Designing a minibinder against a DUF86 protein

The target is a DUF86 domain-containing protein from Chloroflexota, or possibly one domain of it. The site is a largely helical surface, with loops alongside, that mixes small and hydrophobic side chains with charged ones.

Target sequence: MTSAERIKQRVKHLHERVERLKSFQAYTLEEYLSDFKLRDAVERNFQVAIESCADIAGYLIAEYGLEQPIERRAVFYVLAGADILENDFADMMAQAVSLRNRLVHLYMTIEPAKMYYYLQNDVVHFERFEALTLAALDEAQE

Starting binder, 65 residues: RRRRRRLKRAWLRFYRRNAEHYYRLYLETGNPAALRLAIRFARSYREAASASDEAFYEFYRSFRR

The two are predicted to dock like this:
Amino acid sequence: MTSAERIKQRVKHLHERVERLKSFQAYTLEEYLSDFKLRDAVERNFQVAIESCADIAGYLIAEYGLEQPIERRAVFYVLAGADILENDFADMMAQAVSLRNRLVHLYMTIEPAKMYYYLQNDVVHFERFEALTLAALDEAQE
Amino acid sequence: RRRRRRLKRAWLRFYRRNAEHYYRLYLETGNPAALRLAIRFARSYREAASASDEAFYEFYRSFRR
Repeated sequence: MTSAERIKQRVKHLHERVERLKSFQAYTLEEYLSDFKLRDAVERNFQVAIESCADIAGYLIAEYGLEQPIERRAVFYVLAGADILENDFADMMAQAVSLRNRLVHLYMTIEPAKMYYYLQNDVVHFERFEALTLAALDEAQE
Repeated sequence: RRRRRRLKRAWLRFYRRNAEHYYRLYLETGNPAALRLAIRFARSYREAASASDEAFYEFYRSFRR
């Protein structure tokens, strides 16, 4: 299996998580606030989606022959420095990694209303990353 | 070029899929943010669909920076 095929498989996995998150968008804020199992599911799927994006970025760095960074969130800045991502989009993706770190390491309570806002507004960024990844692979395969 | 056509088609699919998703979400929930997203994606779809493959690629590259 080629490197590009491996990355495409990971994009498919990310897409499955994105579709699951999109299915949760139909819940109202009231339903979200009243259902801890739904809140846990949303947070878990966000965490997995963010991890998938960071993994894919690391594979893209390798595919382009770029230097791997020490910090995980810096993978997006490496791609921006190589003009593979816009700087503003890289900042947004890096902020998502910071959110994931809070969910995993600090067991911080993200205010439920704020997490609901992320669910309604920020899932599209994962899907945009899917599209950018596939475009980047087409360029690299030449 | 084949690659540029593939890129534009990939972005057209992304715009269309999300325009449809957020419009349905708006109909289901009444969330005005969903309607705004649907309108933005529909506009992006129309602009990309009307551009040549080369014009879209040039536009895409400028936003990537």

All structures here come from modelling, and all effects on binding are computed from them, not measured. The starting binder has no reliable placement on the target.

Problem: What does Y60W do in the binder's third helix, where Y60 has no contacts that can be assigned?

Solution: Predicted affinity is lower. The variant also lacks a reliable placement, so contacts offer no explanation.

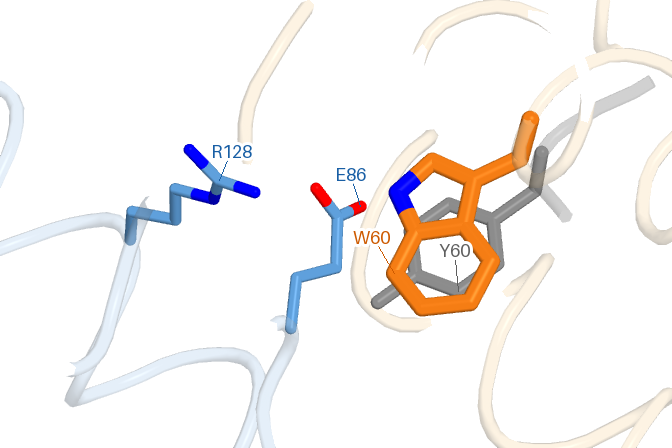
Y60W near target E86 and R128, with the old binder overlaid on the new pose; the old side chain is gray, the new one orange and target residues blue. These views use one predicted model apiece and draw its polar contacts as dashes; the text goes by what most predictions agree on, which may be fewer bonds.

Problem: Binder H21 and F63, in the first and third helices, have no known partners either. How does H21D+F63H fare?

Solution: It scores below the start. The binding mode remains uncertain, and the two effects cannot be separated.

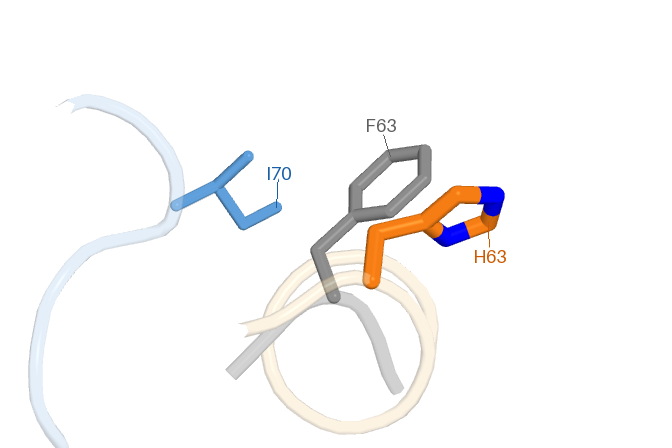
F63H near target I70, with the old binder overlaid on the new pose.

Problem: R3 lies in the arginine run opening the binder's first helix, without assignable contacts. What follows from R3Y?

Solution: Predicted affinity increases greatly, making this the best design so far. The binder now has a defined pose, with Y3 hydrogen bonding to the backbone of target A135 and lying against D138, E139 and E142. A fairly rigid ring with a hydroxyl may anchor this end better than a flexible arginine.

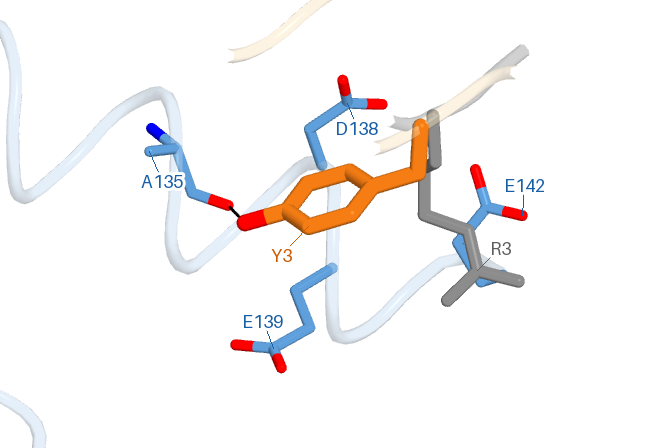
R3Y with target A135, D138, E139 and E142.

Problem: Binder N18, midway along the first helix, hydrogen bonds to target K22 and E127. What is the effect of lengthening it with N18Q?

Solution: The edit is predicted to impair binding severely. Q18 keeps only the bond to E127, and binder R17 loses its salt bridge to that residue, although binder F63 gains contact with target R128. The extra methylene probably carries the amide past the spot where it reaches both partners.

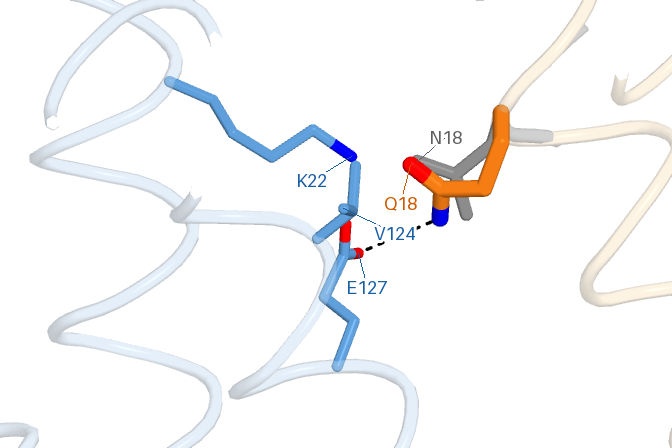
N18Q with target K22, V124 and E127.

Problem: Binder Y60 now rests on target L132, while N18 bridges K22 and E127. What about N18Q+Y60W?

Solution: This variant scores far below the best design so far, and its pose becomes uncertain. N18Q is costly enough alone that little can be learned about the tryptophan.

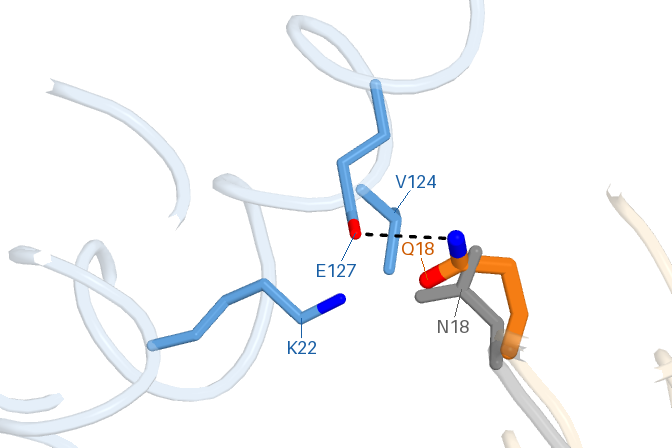
N18Q, from the paired edit, with target K22, V124 and E127.

Problem: Binder T29 ends the first helix against target A26, and N31, in the following loop, hydrogen bonds to target Q120. How does T29H+N31Y compare?

Solution: Predicted affinity is much lower, and no dependable pose remains. Two rings may be too bulky for this turn, though either edit could be responsible.

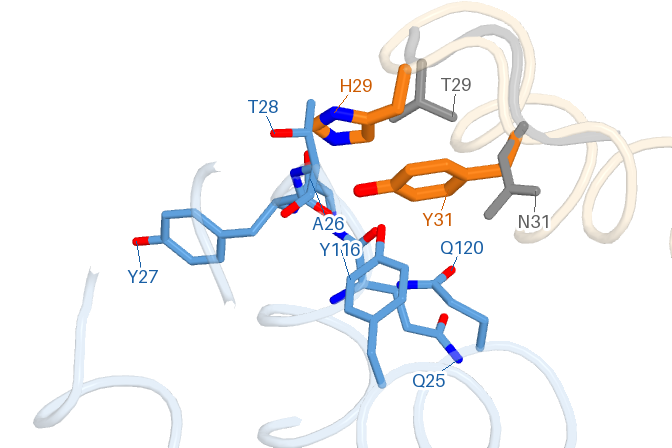
T29H+N31Y overlaid on the earlier pose, near target Q25, A26, Y116 and Q120.

Problem: E28, late in the binder's first helix, only grazes target A26. What does E28V do?

Solution: Predicted affinity is essentially unchanged, and the edit is not kept. V28 has no persistent contact, and binder N31 loses its bond to target Q120, suggesting that neither interaction matters much.

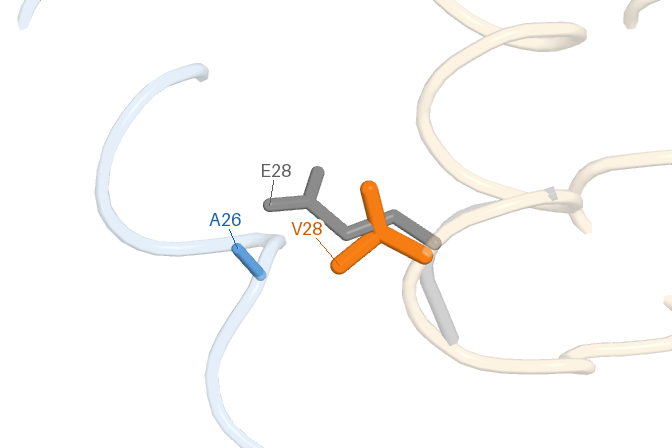
E28V beside target A26.

Problem: Binder W11, in the first helix, lies against target R128, A131 and L132, and Y60 also touches L132. What happens with W11F+Y60W?

Solution: The pair is predicted to improve binding and is carried forward along with R3Y. The pose shifts. F11 retains R128 and L132, while W60 touches L132 and E86 and hydrogen bonds to E86. Binder Y3 gives up its backbone bond and its contacts with D138 and E142, but Y3 and L7 settle against target A135, and A10 against A131. A smaller ring at 11 may let the helix sit closer while the larger one at 60 reaches the target loop, but neither edit can be credited alone.

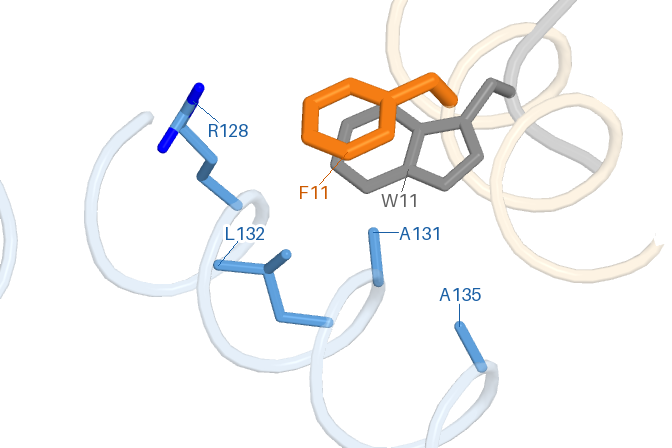
W11F with target R128, A131, L132 and A135.

Problem: Binder N18 still bonds to target K22 and E127, whereas E47, in the second helix, has no lasting contact. Where does N18Q+E47D land?

Solution: It lands far below the best design so far in predicted affinity, without a reliable pose. The earlier results point to N18Q, leaving the effect of E47D unknown.

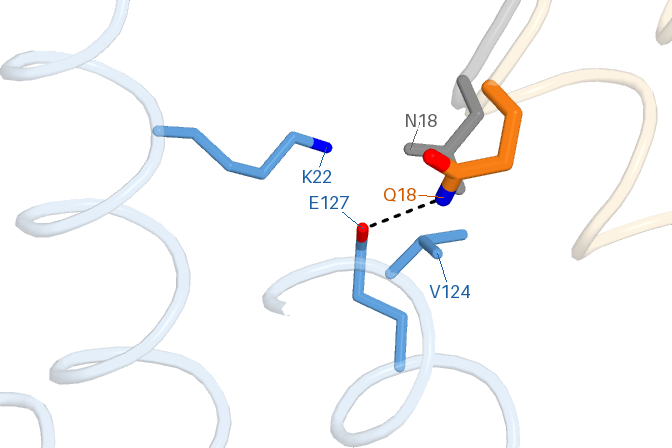
N18Q, from the variant with E47D, near target K22, V124 and E127.

Problem: Binder Y3 now covers target A135 and A136, and the terminal R65 forms a salt bridge with target D88. What comes of Y3F+R65G?

Solution: Predicted affinity decreases. F3 keeps both alanine contacts, but G65 has no steady partner and binder F14 loses contact with target V124. The missing salt bridge is a plausible cause, though the tyrosine hydroxyl may also count.

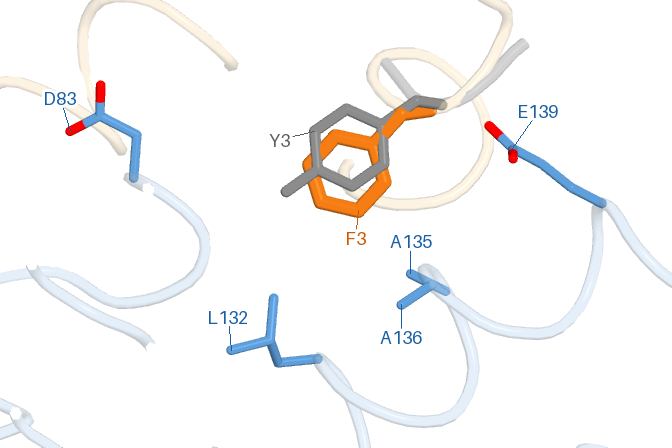
Y3F with target L132, A135, A136 and E139.

Problem: R13, in the binder's first helix, makes no consistent contact with the target. What does reversing its charge with R13E do?

Solution: The edit is predicted to destabilize the complex. E13 makes no consistent contact either, so direct interactions do not explain this. Longer-range repulsion from acidic target residues such as E130 is one possibility.

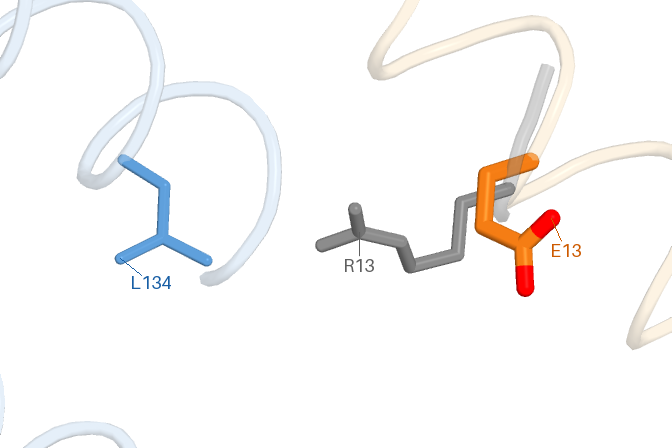
R13E near target L134.

Problem: Binder L37, in the second helix, brushes target Q120, and R61, in the third, lies against target D83 in a salt bridge. How does L37F+R61Y perform?

Solution: Predicted affinity falls sharply, and the binder can no longer be placed reliably. Tyrosine cannot replace the charge pairing with D83, and phenylalanine might crowd the binder's helices, but their shares are unresolved.

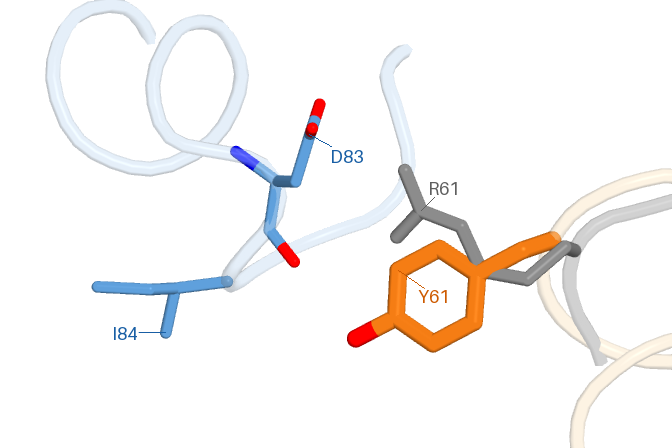
R61Y overlaid on the earlier pose, beside target D83 and I84.

Problem: Along the binder's first helix, R17 touches target H15, while H21 rests on target K22 and hydrogen bonds to Q25. What results from R17N+H21S?

Solution: The variant scores far below the best design so far and has no well-defined pose. Both replacements are shorter and may fall short of the opposing target helix.

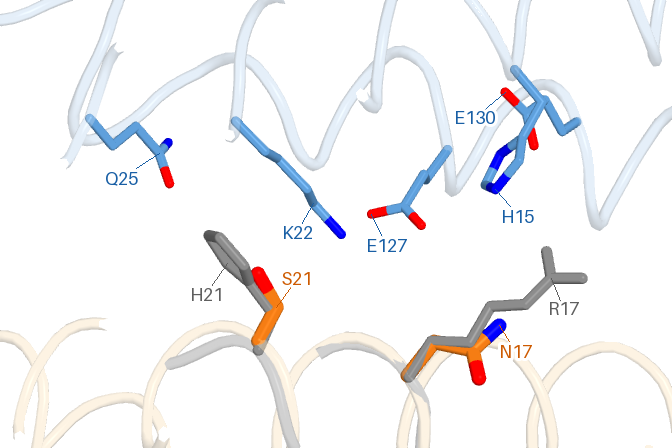
R17N+H21S overlaid on the earlier pose, with target H15, K22, Q25 and E127.

Problem: With F11 and W60 in place, what does N18Q alone do to a binder whose N18 links target K22 and E127?

Solution: It is predicted to destabilize the complex greatly, and the pose becomes uncertain. The preference for the shorter amide thus holds both before and after the shift in pose.

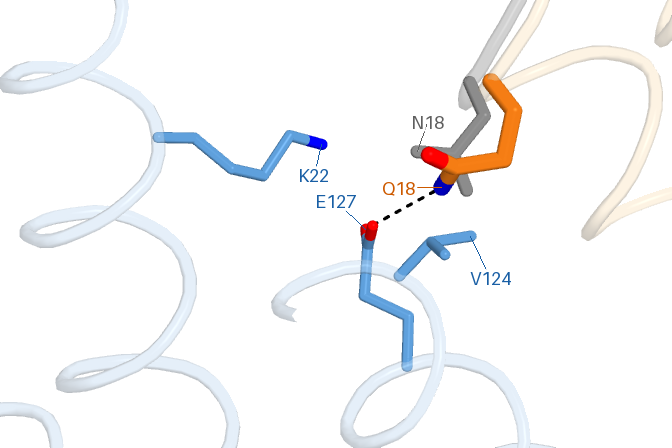
N18Q as a single edit, with target K22, V124 and E127.

Problem: In the binder's first helix, L7 sits against target A135 and R13 has no regular partner. What is the outcome of L7V+R13K?

Solution: Predicted affinity is far lower. V7 still touches A135 and K13 remains without a partner, but binder Y3 loses its contact with A135. Valine is shorter and less suited to helices, so it may unsettle this end. However, R13E also scored lower, so losing the arginine could contribute.

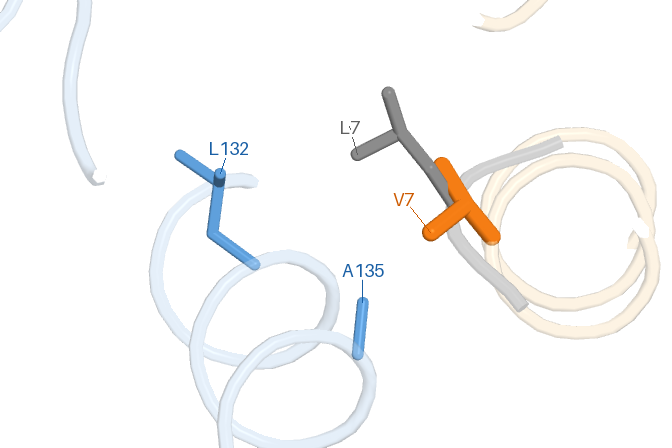
L7V with target L132 and A135.

Problem: Binder E28 makes glancing contact with target A26, and R65 pairs with target D88. How does E28T+R65M compare?

Solution: It is predicted to impair binding. T28 has no lasting contact, and M65 trades the salt bridge for a backbone hydrogen bond to target R128. Binder R2 gains a salt bridge with target E142, apparently without compensating. Since E28V was neutral in an earlier design, losing R65 is the likelier cause.

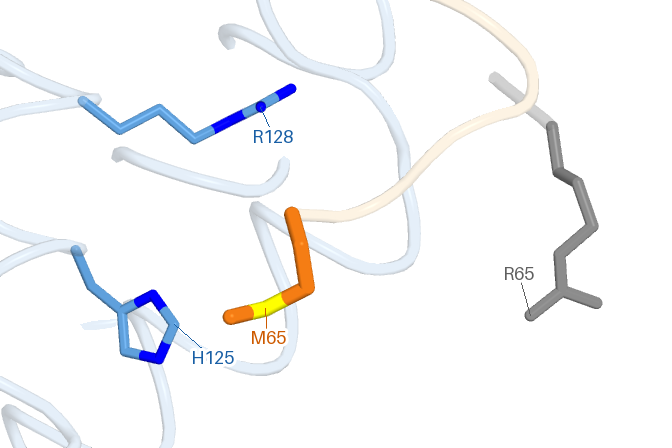
R65M near target H125 and R128, with the old binder overlaid on the new pose.

Problem: R1, at the binder's tip, has no steady contact, and A10, in the first helix, sits against target A131. What does R1N+A10S do?

Solution: Predicted affinity increases, and both edits join the best design so far. N1 stays free of the target. S10 keeps the A131 contact and adds a hydrogen bond to its backbone, while binder R6 gains one to the backbone of target L137. Serine seems small enough to fit while adding a polar link, although it is not tested apart from R1N.

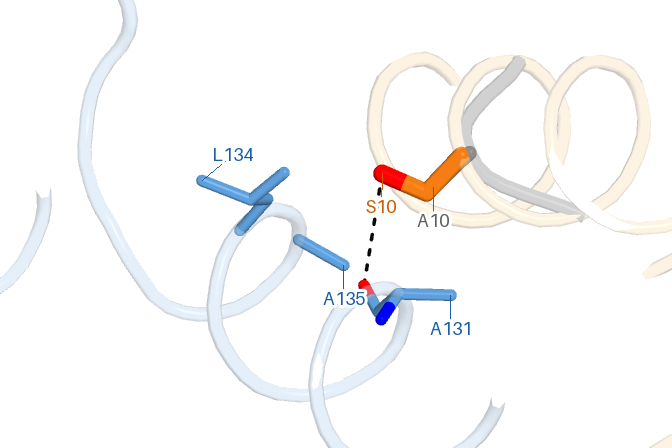
A10S with target A131, L134 and A135.

Problem: In the binder's first helix, R6 touches target A135, bonds to the backbones of A135 and L137, and forms a salt bridge with D138. Binder L25 lies against target Q25 and A26. What happens with R6N+L25F?

Solution: The pair is predicted to impair binding heavily, leaving no trustworthy pose. Asparagine lacks arginine's reach and charge, and phenylalanine may fit poorly at 25. Either could account for the drop.

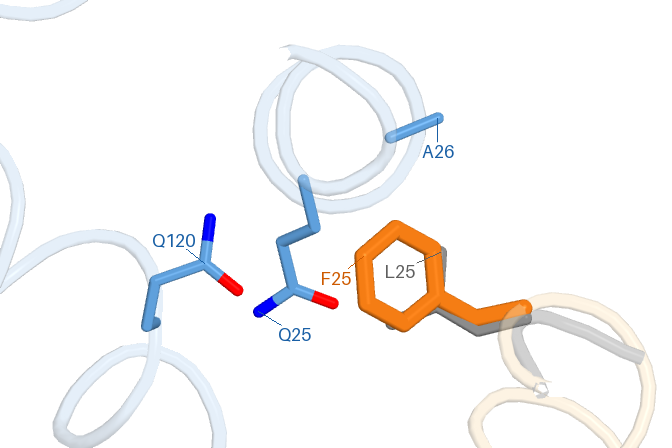
L25F overlaid on the earlier pose, near target Q25, A26 and Q120.

The best design overall carries R1N+R3Y+A10S+W11F+Y60W. Its predicted affinity is far higher than the start's, and its interface is modelled with confidence.

Final sequence: NRYRRRLKRSFLRFYRRNAEHYYRLYLETGNPAALRLAIRFARSYREAASASDEAFYEFWRSFRR

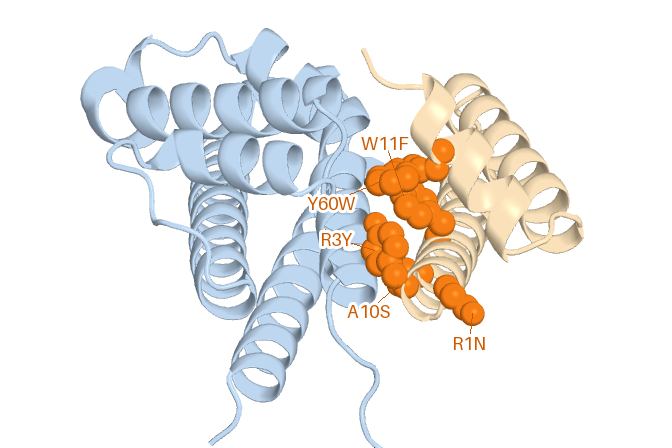
The final complex, with the target pale blue, the binder pale orange and the side chains that differ from the start as orange spheres.

The predictions favor a long first helix that carries most of the interface. Near target A131, A135 and A136, they favor tyrosine at binder position 3, leucine at 7 and a small serine at 10, with R6 reaching exposed backbone and D138. In the middle, binder F11 and F14 lie across target V124, E127, R128 and L132, with binder F41 also covering V124, and N18 has the length to link K22 and E127. Farther along, binder H21 and Y22 hydrogen bond to target Q25, while L25 and T29 cover A26. From the third helix, W60 meets target I84, E86 and L132, and R61 supplies a positive charge for D83.

The clearest change to avoid is glutamine at binder position 18, followed by glutamate at 13. Paired edits give less certain warnings against shortening binder residues 6, 7, 17 or 21, adding rings at 25, 29, 31 or 37, and removing arginine at 61 or 65, even though R65 is not among the final modelled contacts.